A binder for this site on a bacterial DUF3168 domain-containing protein had a mixed chemical problem to solve. The surface combined a helix carrying leucines and alanines, a rim of charged and polar side chains, and a neighbouring strand with backbone groups available for hydrogen bonding. Covering such a surface means burying the greasy part without leaving polar groups stranded.

Target sequence: MQDFYDAIKHLAAGQVYAIVAPAGAQYPTLVYTPIDQSNVASLDGPNQLRRSRVQVDAYALTLVACEQLQEQVLAALLASIKTVADVRMGLTDFDDEAGTYRISVDFTYYR

Starting nanobody (VHH) sequence: QVQLQESGGGLVQAGGSLRLSCAASGYTSSILLMGWYRQAPGKEREFVAAIMRGGSGEYADSVKGRFTISRDNAKNTVYLQMNSLKPEDTAVYYCAAYAIRGYTVIMYWGQGTQVTVSS

Folding the sequences together gives this model.
């Protein structure tokens, strides 16, 4: 997942974390979670493609900021990762205690 | 459906400039971002630049500082200003659009426009 982190580490003012954000993390925040990885045979020969699925959660004080963060993630992945195969929009959520919005998006890519 | 039409390709000397255009039509309100890819003979198609709805751009490292992506929302058109061109920039340039369809994002491609940079 170093490739994934390296692609997005400049976003959210550098507040990008694997799996769980630390206590007291500042907003906006990105949290990414590896979900799945498998090998896929290449039709062009014996080469193997590795398919990875990663969930990204964007947390921010406004819904628009969450949306903008997820668009920035997609653009950053396209700039850094060879093939983004699928993007699935997930849940939108609001945490009353923290006063924050969350948007989840699942990214599938090959490397 | 989204349709993409590229223009502006051609032959230019090294160090020169070109401006590519990509006009989108159809369900353009569903487009999240548009961008450019390129493919040189015998190579894989590679990312060049993308622009988000708010006007922010992302670039491949190989073109940062030389290429600028911009958009005209009223015309649903994206531009790629290519400066300080090198022979290594020779490729077919493809416009791409990423659009929401339900809970997924679909990518659309243009037909491509040839850019040739001579020494």
């Amino acid at each position: 997942m170093q490739d994934f982190y390296d692609a997005i580490k400049h976003l959210a003012a550098g507040q990008v974390y694997a799996i769980v954000a630390p206590a007291g993390a500042q907003y906006p925040t990105l949290v990414y979670t590896p979900i799945d990885q498998s090998n896929v045979a290449s039709l062009d020969g014996p080469n193997q493609l590795r398919r990875s699925r990663v969930q990204v959660d964007a947390y921010a004080l406004t819904l628009v900021a969450c949306e903008q963060l997820q668009e920035q993630v997609l653009a950053a992945l396209l700039a850094s990762i060879k093939t983004v195969a699928d993007v699935r929009m997930g849940l939108t959520d609001f945490d009353d205690e923290a006063g924050t919005y969350r948007i989840s998006v699942d990214f599938t890519y090959y490397r | 459906q989204v349709q993409l039409q590229e223009s502006g390709g051609g032959l230019v000397q090294a160090g020169g400039s070109l401006r590519l255009s990509c006009a989108a039509s159809g369900y353009t309100s569903s487009i999240l971002l548009m961008g450019w890819y390129r493919q040189a003979p015998g190579k894989e198609r590679e990312f060049v630049a993308a622009i988000m709805r708010g006007g922010s751009g992302e670039y491949a490292d190989s073109v940062k500082g030389r290429f600028t992506i911009s958009r005209d929302n009223a015309k649903n058109t994206v531009y790629l200003q290519m400066n300080s061109l090198k022979p290594e920039d020779t490729a077919v340039y493809y416009c791409a659009a990423y659009a929401i369809r339900g809970y997924t994002v679909i990518m659309y491609w243009g037909q491509g426009t040839q850019v040739t940079v001579s020494s």

Numbering runs sequentially along each chain and follows no antibody scheme. All structures and changes in binding were computed, not measured.

In the starting model, binder residues L33, F47, M52, E58 and Y98 lay against the target helix between E71 and A79, while CDR3 paired with the target strand at V87 and M89. Binder E44 and R53 formed salt bridges with target K82 and E71, respectively. Each round made one mutation in the template, meaning the best design so far.

In round 1, the R53L variant was predicted to be a far worse binder than the template. The CDR2 arginine had paired with target E71, and with leucine there the complex could not be modelled reliably. Leucine offers a carboxylate neither charge nor hydrogen bonds, which likely explained the loss.

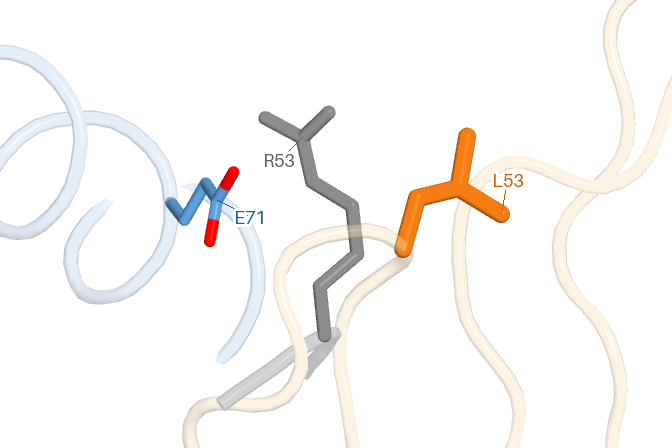
R53L beside target E71, with the old side chain gray, the new one orange and target residues blue. The close-ups each come from a single predicted structure, whose polar contacts are dashed; the text follows the consensus of the predictions, so the two can differ.

In round 2, Y59V in CDR2 strongly disfavored predicted binding. The tyrosine had only grazed target A79, yet the valine variant had no dependable bound position. So slight a contact did not explain so large an effect.

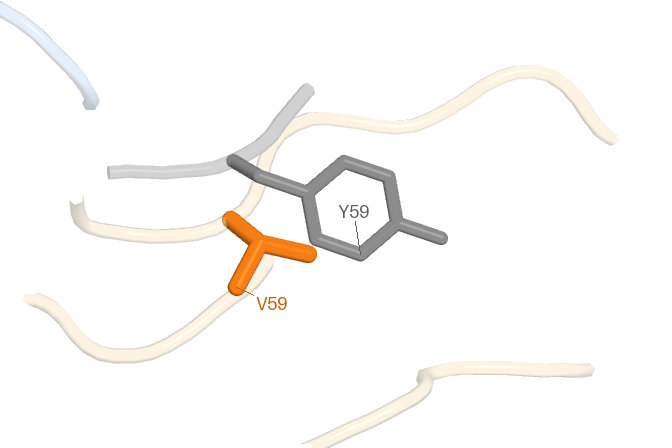
Y59V, with no target residue close enough to draw.

For round 3, the model said L32V weakened the interface. This CDR1 leucine had just reached target E71, and the variant's placement was uncertain. A shorter side chain that branches next to the backbone may have suited the loop less well.

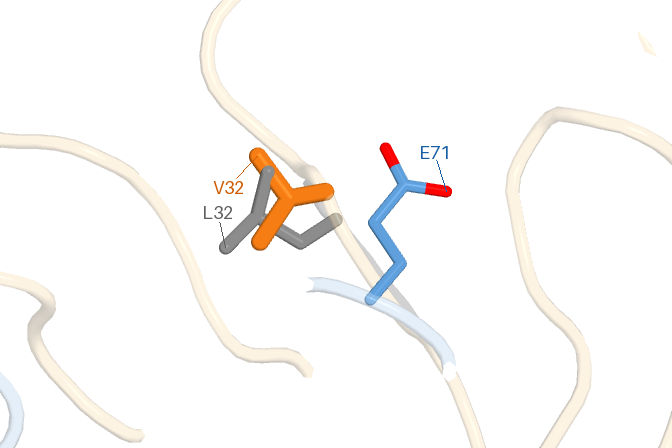
L32V near target E71.

After T104R in round 4, the binder was expected to gain affinity over the template. The CDR3 threonine had hydrogen bonded to the backbone of target V87. Arginine instead formed a salt bridge with target D86 and lay against target R88. That put like charges close together, but the new pairing and packing apparently outweighed both the repulsion and the lost bond. T104R was carried forward.

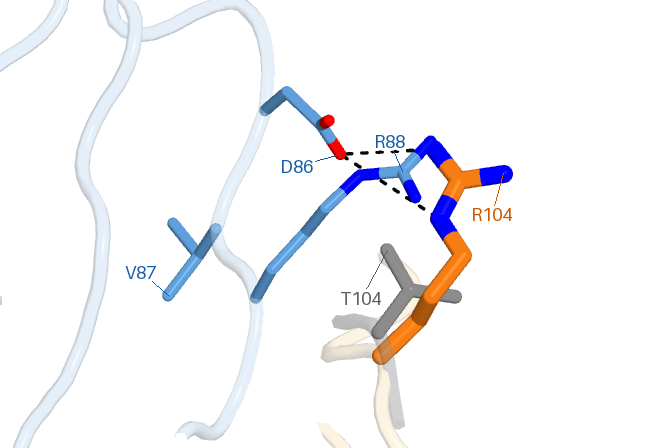
T104R with target D86, V87 and R88.

The E58I variant of round 5 probably bound less strongly, going by the prediction. In the current template, this CDR2 glutamate rested on target A75. Isoleucine reached target A79 as well, while binder M52 lost its contact with target E71. Extra hydrophobic contact at one spot did not guarantee a better interface overall.

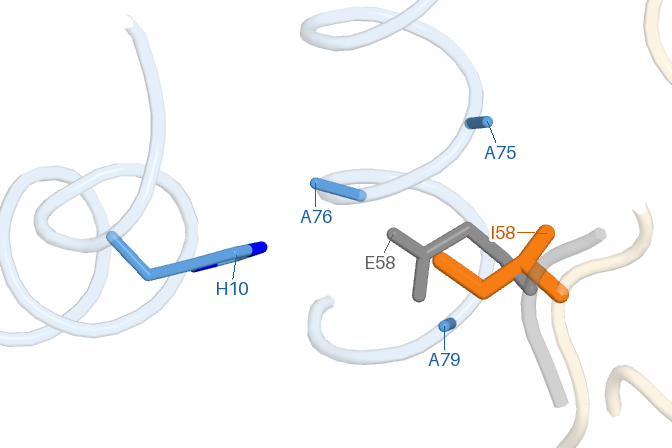
E58I with target H10, A75, A76 and A79.

In round 6, the L33Y variant was modelled as a much poorer binder than the template. The CDR1 leucine had nestled against target L74 and A75, and tyrosine left no convincing complex. The ring was probably too bulky for the space against the helix.

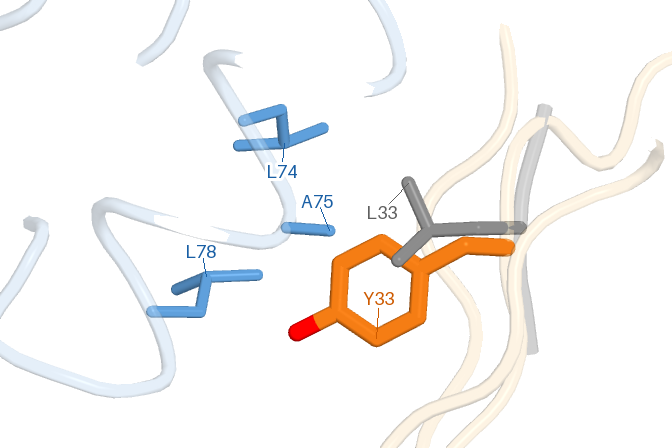
L33Y facing target L74, A75 and L78.

In round 7, Y59S disfavored computed binding. Serine skimmed target A79 much as tyrosine had, but binder L33 lost touch with target A75. This suggested an indirect role for the tyrosine, perhaps in supporting the nanobody's binding face.

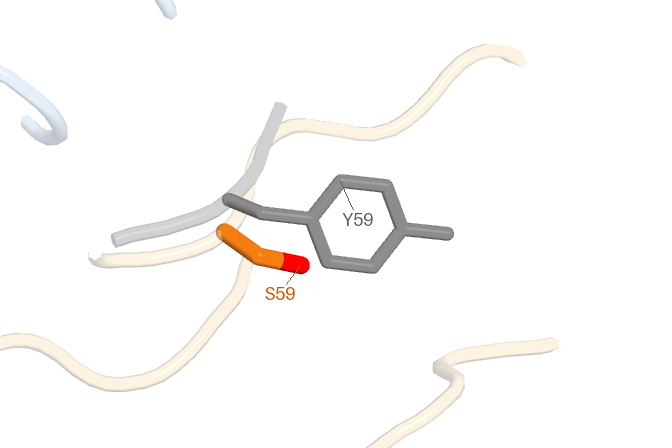
Y59S, with no target residue within drawing range.

For round 8, the model said L33V left the interface about as strong as before. Valine kept the contact with target L74 and gave up A75, while binder E58 picked up target A76. Position 33 seemed to tolerate a smaller aliphatic group much better than a ring. With no gain, the template kept leucine.

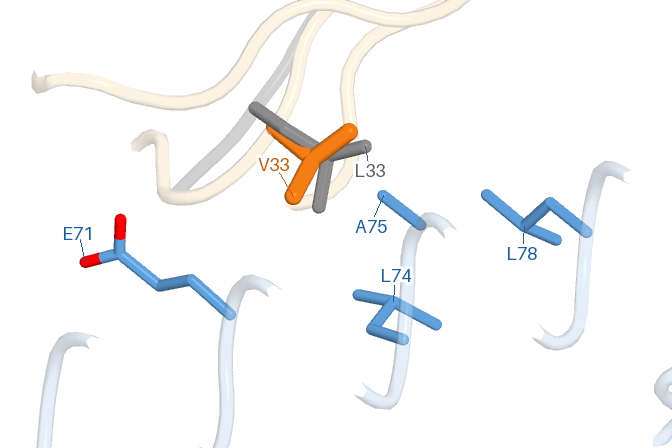
L33V with target E71, L74, A75 and L78.

After E58V in round 9, predicted affinity was roughly level with the template, so glutamate stayed. Valine added target A79 to the existing A75 contact, just as isoleucine had. Those shared contacts could not explain why the two fared differently, although valine did spare the contact between binder M52 and target E71.

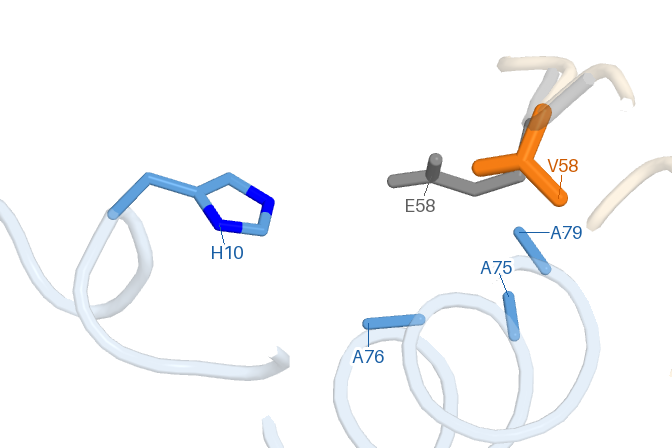
E58V with target H10, A75, A76 and A79.

Round 10 repeated Y59V, now alongside R104, and the variant was predicted to bind less strongly. The faint contact with target A79 disappeared, and binder E58 gained one with target A76. Losses on both templates fitted a supporting role for tyrosine, though the contacts did not establish one.

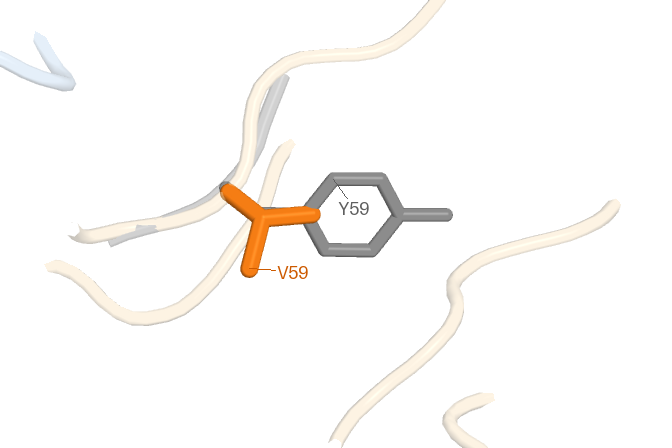
Y59V, with no target residue near enough to show.

In round 11, the Y98I variant was computed to be a far worse binder than the template. This CDR3 tyrosine had covered target L74 and L78, and isoleucine gave no trustworthy bound arrangement. Being hydrophobic was apparently insufficient, and spanning those leucines may have required the ring's reach and breadth.

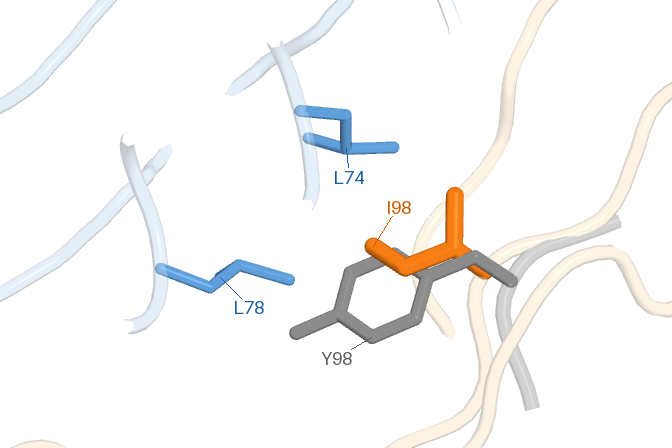
Y98I opposite target L74 and L78.

In round 12, V105G in CDR3 heavily disfavored modelled binding. Valine had made a backbone-to-backbone hydrogen bond with target V87 and packed against V87 and M89, whereas the glycine variant could not be placed with confidence. Glycine can still make that bond in principle, so lost packing and a floppier backbone were the likelier causes.

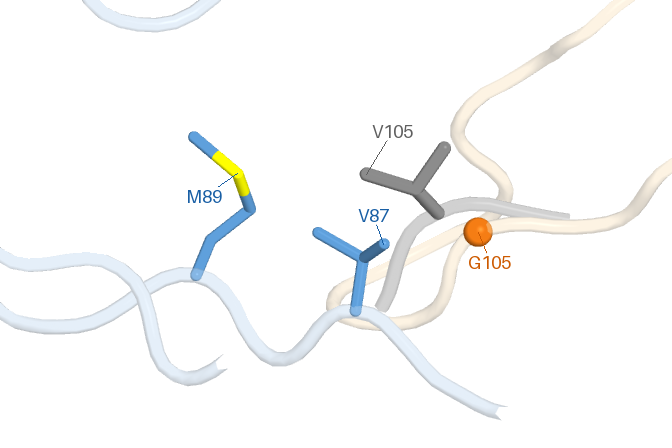
V105G beside target V87 and M89.

For round 13, the model said M52I greatly strengthened the interface. The CDR2 methionine had touched target E71, Q72 and A75, while isoleucine sat against Q68, E71 and Q72. Nearby, binder S56 gained a hydrogen bond to target Q72, and binder E58 regained its starting hydrogen bond to target H10 and contact with A76. Binder V105 lost its packing against target M89. A stiffer, beta-branched side chain may have seated CDR2 better on the helix. M52I joined T104R in the template.

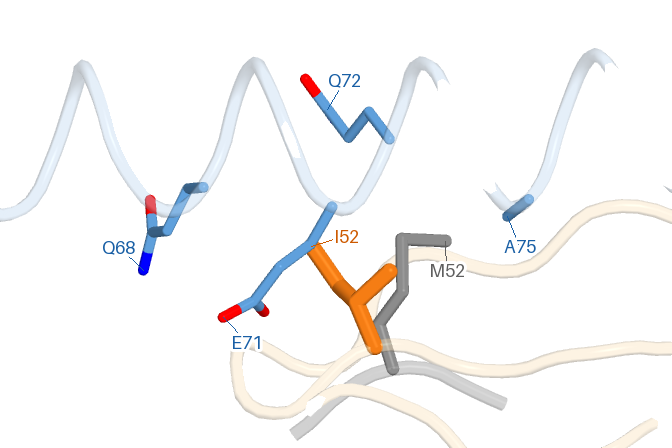
M52I with target Q68, E71, Q72 and A75.

After I52V in round 14, expected affinity was about on a par with the new template. Valine held on to target E71 and Q72, but the Q68 contact and the hydrogen bond from binder S56 were gone. Neither therefore seemed essential, which pointed to the compact branched shape that valine and isoleucine share. Isoleucine stayed.

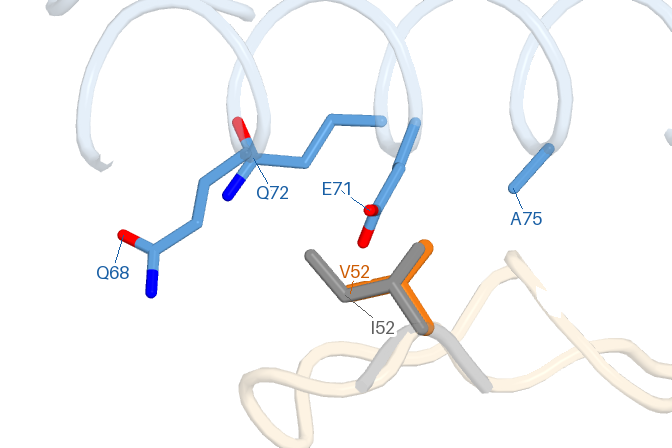
I52V with target Q68, E71, Q72 and A75.

The L32Y variant of round 15 was predicted to bind about as strongly as the template. Leucine had leaned on target E71 alone, while tyrosine spread across Q70, E71, L74 and M89. The cost of accommodating a large, partly polar ring may have cancelled the wider contact, and leucine was retained.

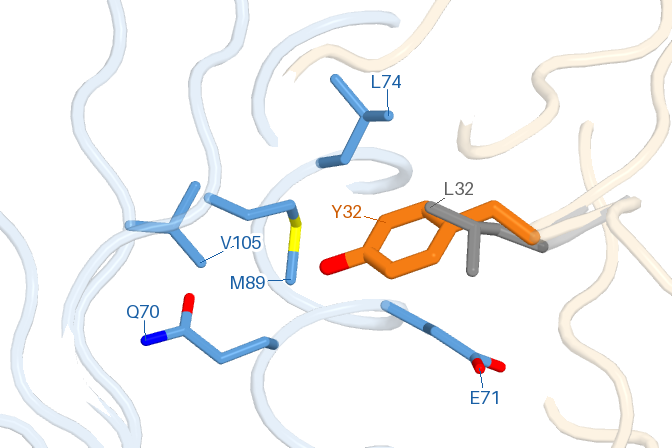
L32Y with target Q70, E71, L74 and M89.

In round 16, the M107A variant was modelled as a better binder than the template. Neither residue at this CDR3 position made lasting contact with the target, so the contacts offered no explanation. An effect on the loop's own shape was one possibility. M107A was carried forward.

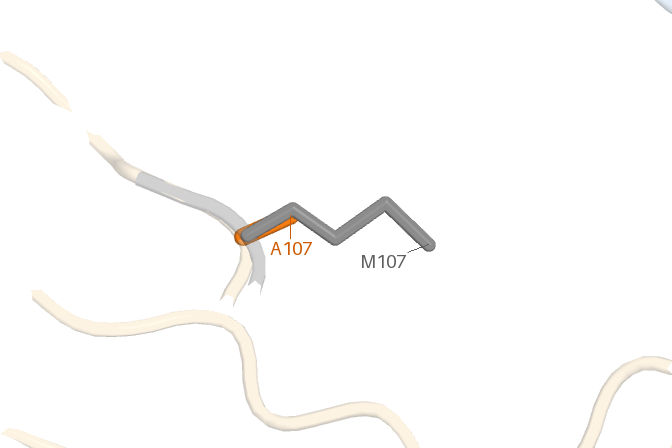
M107A, with no target residue close enough to draw.

In round 17, L33F sharply disfavored predicted binding. Leucine's fit against target L74 and A75 gave way to a poorly defined complex. Phenylalanine lacks tyrosine's hydroxyl yet fared similarly, which supported ring bulk as the problem.

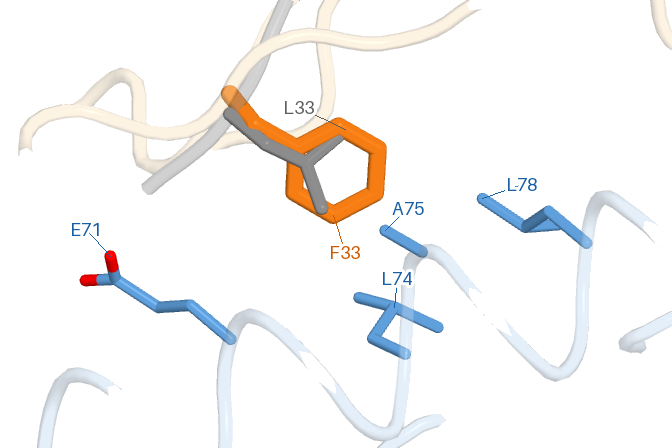
L33F with target E71, L74, A75 and L78.

For round 18, the model said R53G severely weakened the interface. The salt bridge to target E71 dwindled to a glancing contact, and binder I52 came away from target Q72. Since leucine and glycine both did badly, the missing charge pair was the simplest explanation.

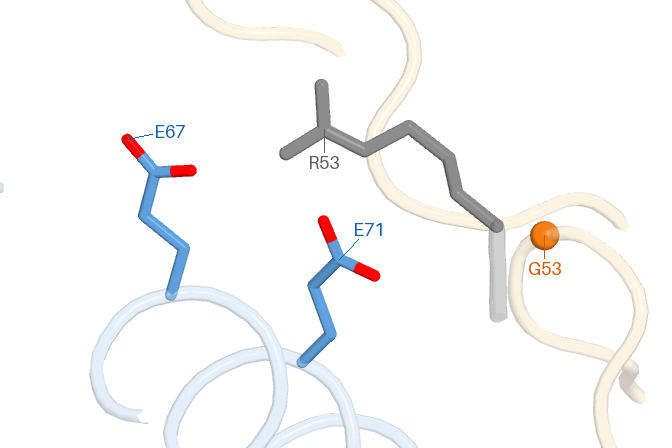
R53G near target E67 and E71.

The best design in the series combined M52I, T104R and M107A. It was predicted to bind far better than the start, with a confidently modelled interface.

Final sequence: QVQLQESGGGLVQAGGSLRLSCAASGYTSSILLMGWYRQAPGKEREFVAAIIRGGSGEYADSVKGRFTISRDNAKNTVYLQMNSLKPEDTAVYYCAAYAIRGYRVIAYWGQGTQVTVSS

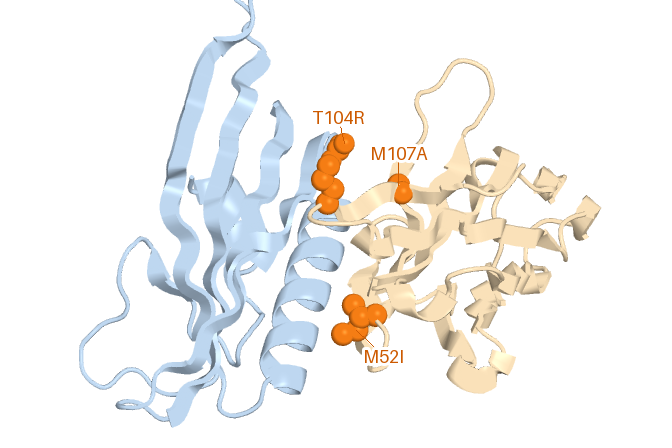
The whole final complex, with the target pale blue, the binder pale orange and the side chains that differ from the start as orange spheres.

Along the target helix, the predictions favored a binder with arginine at 53 to pair with target E71, and isoleucine or valine at 52 against E71 and Q72. Over the hydrophobic patch around target L74, they favored leucine or valine at binder position 33 and tyrosine at 98. Along the target strand, they favored CDR3 backbone pairing, with arginine at 104 reaching target D86 and valine at 105 covering V87 and M89. Binder E44, F47 and Y103 also made contacts in the final model but were never varied.

At the binder's margins, the predictions preferred tyrosine at 59 and alanine over methionine at 107, while accepting leucine or tyrosine at 32 and glutamate or valine at 58. They argued against valine at 32 and isoleucine at 58, and most strongly against putting a ring at 33, removing the charge at 53, or trimming the side chains at 98 and 105.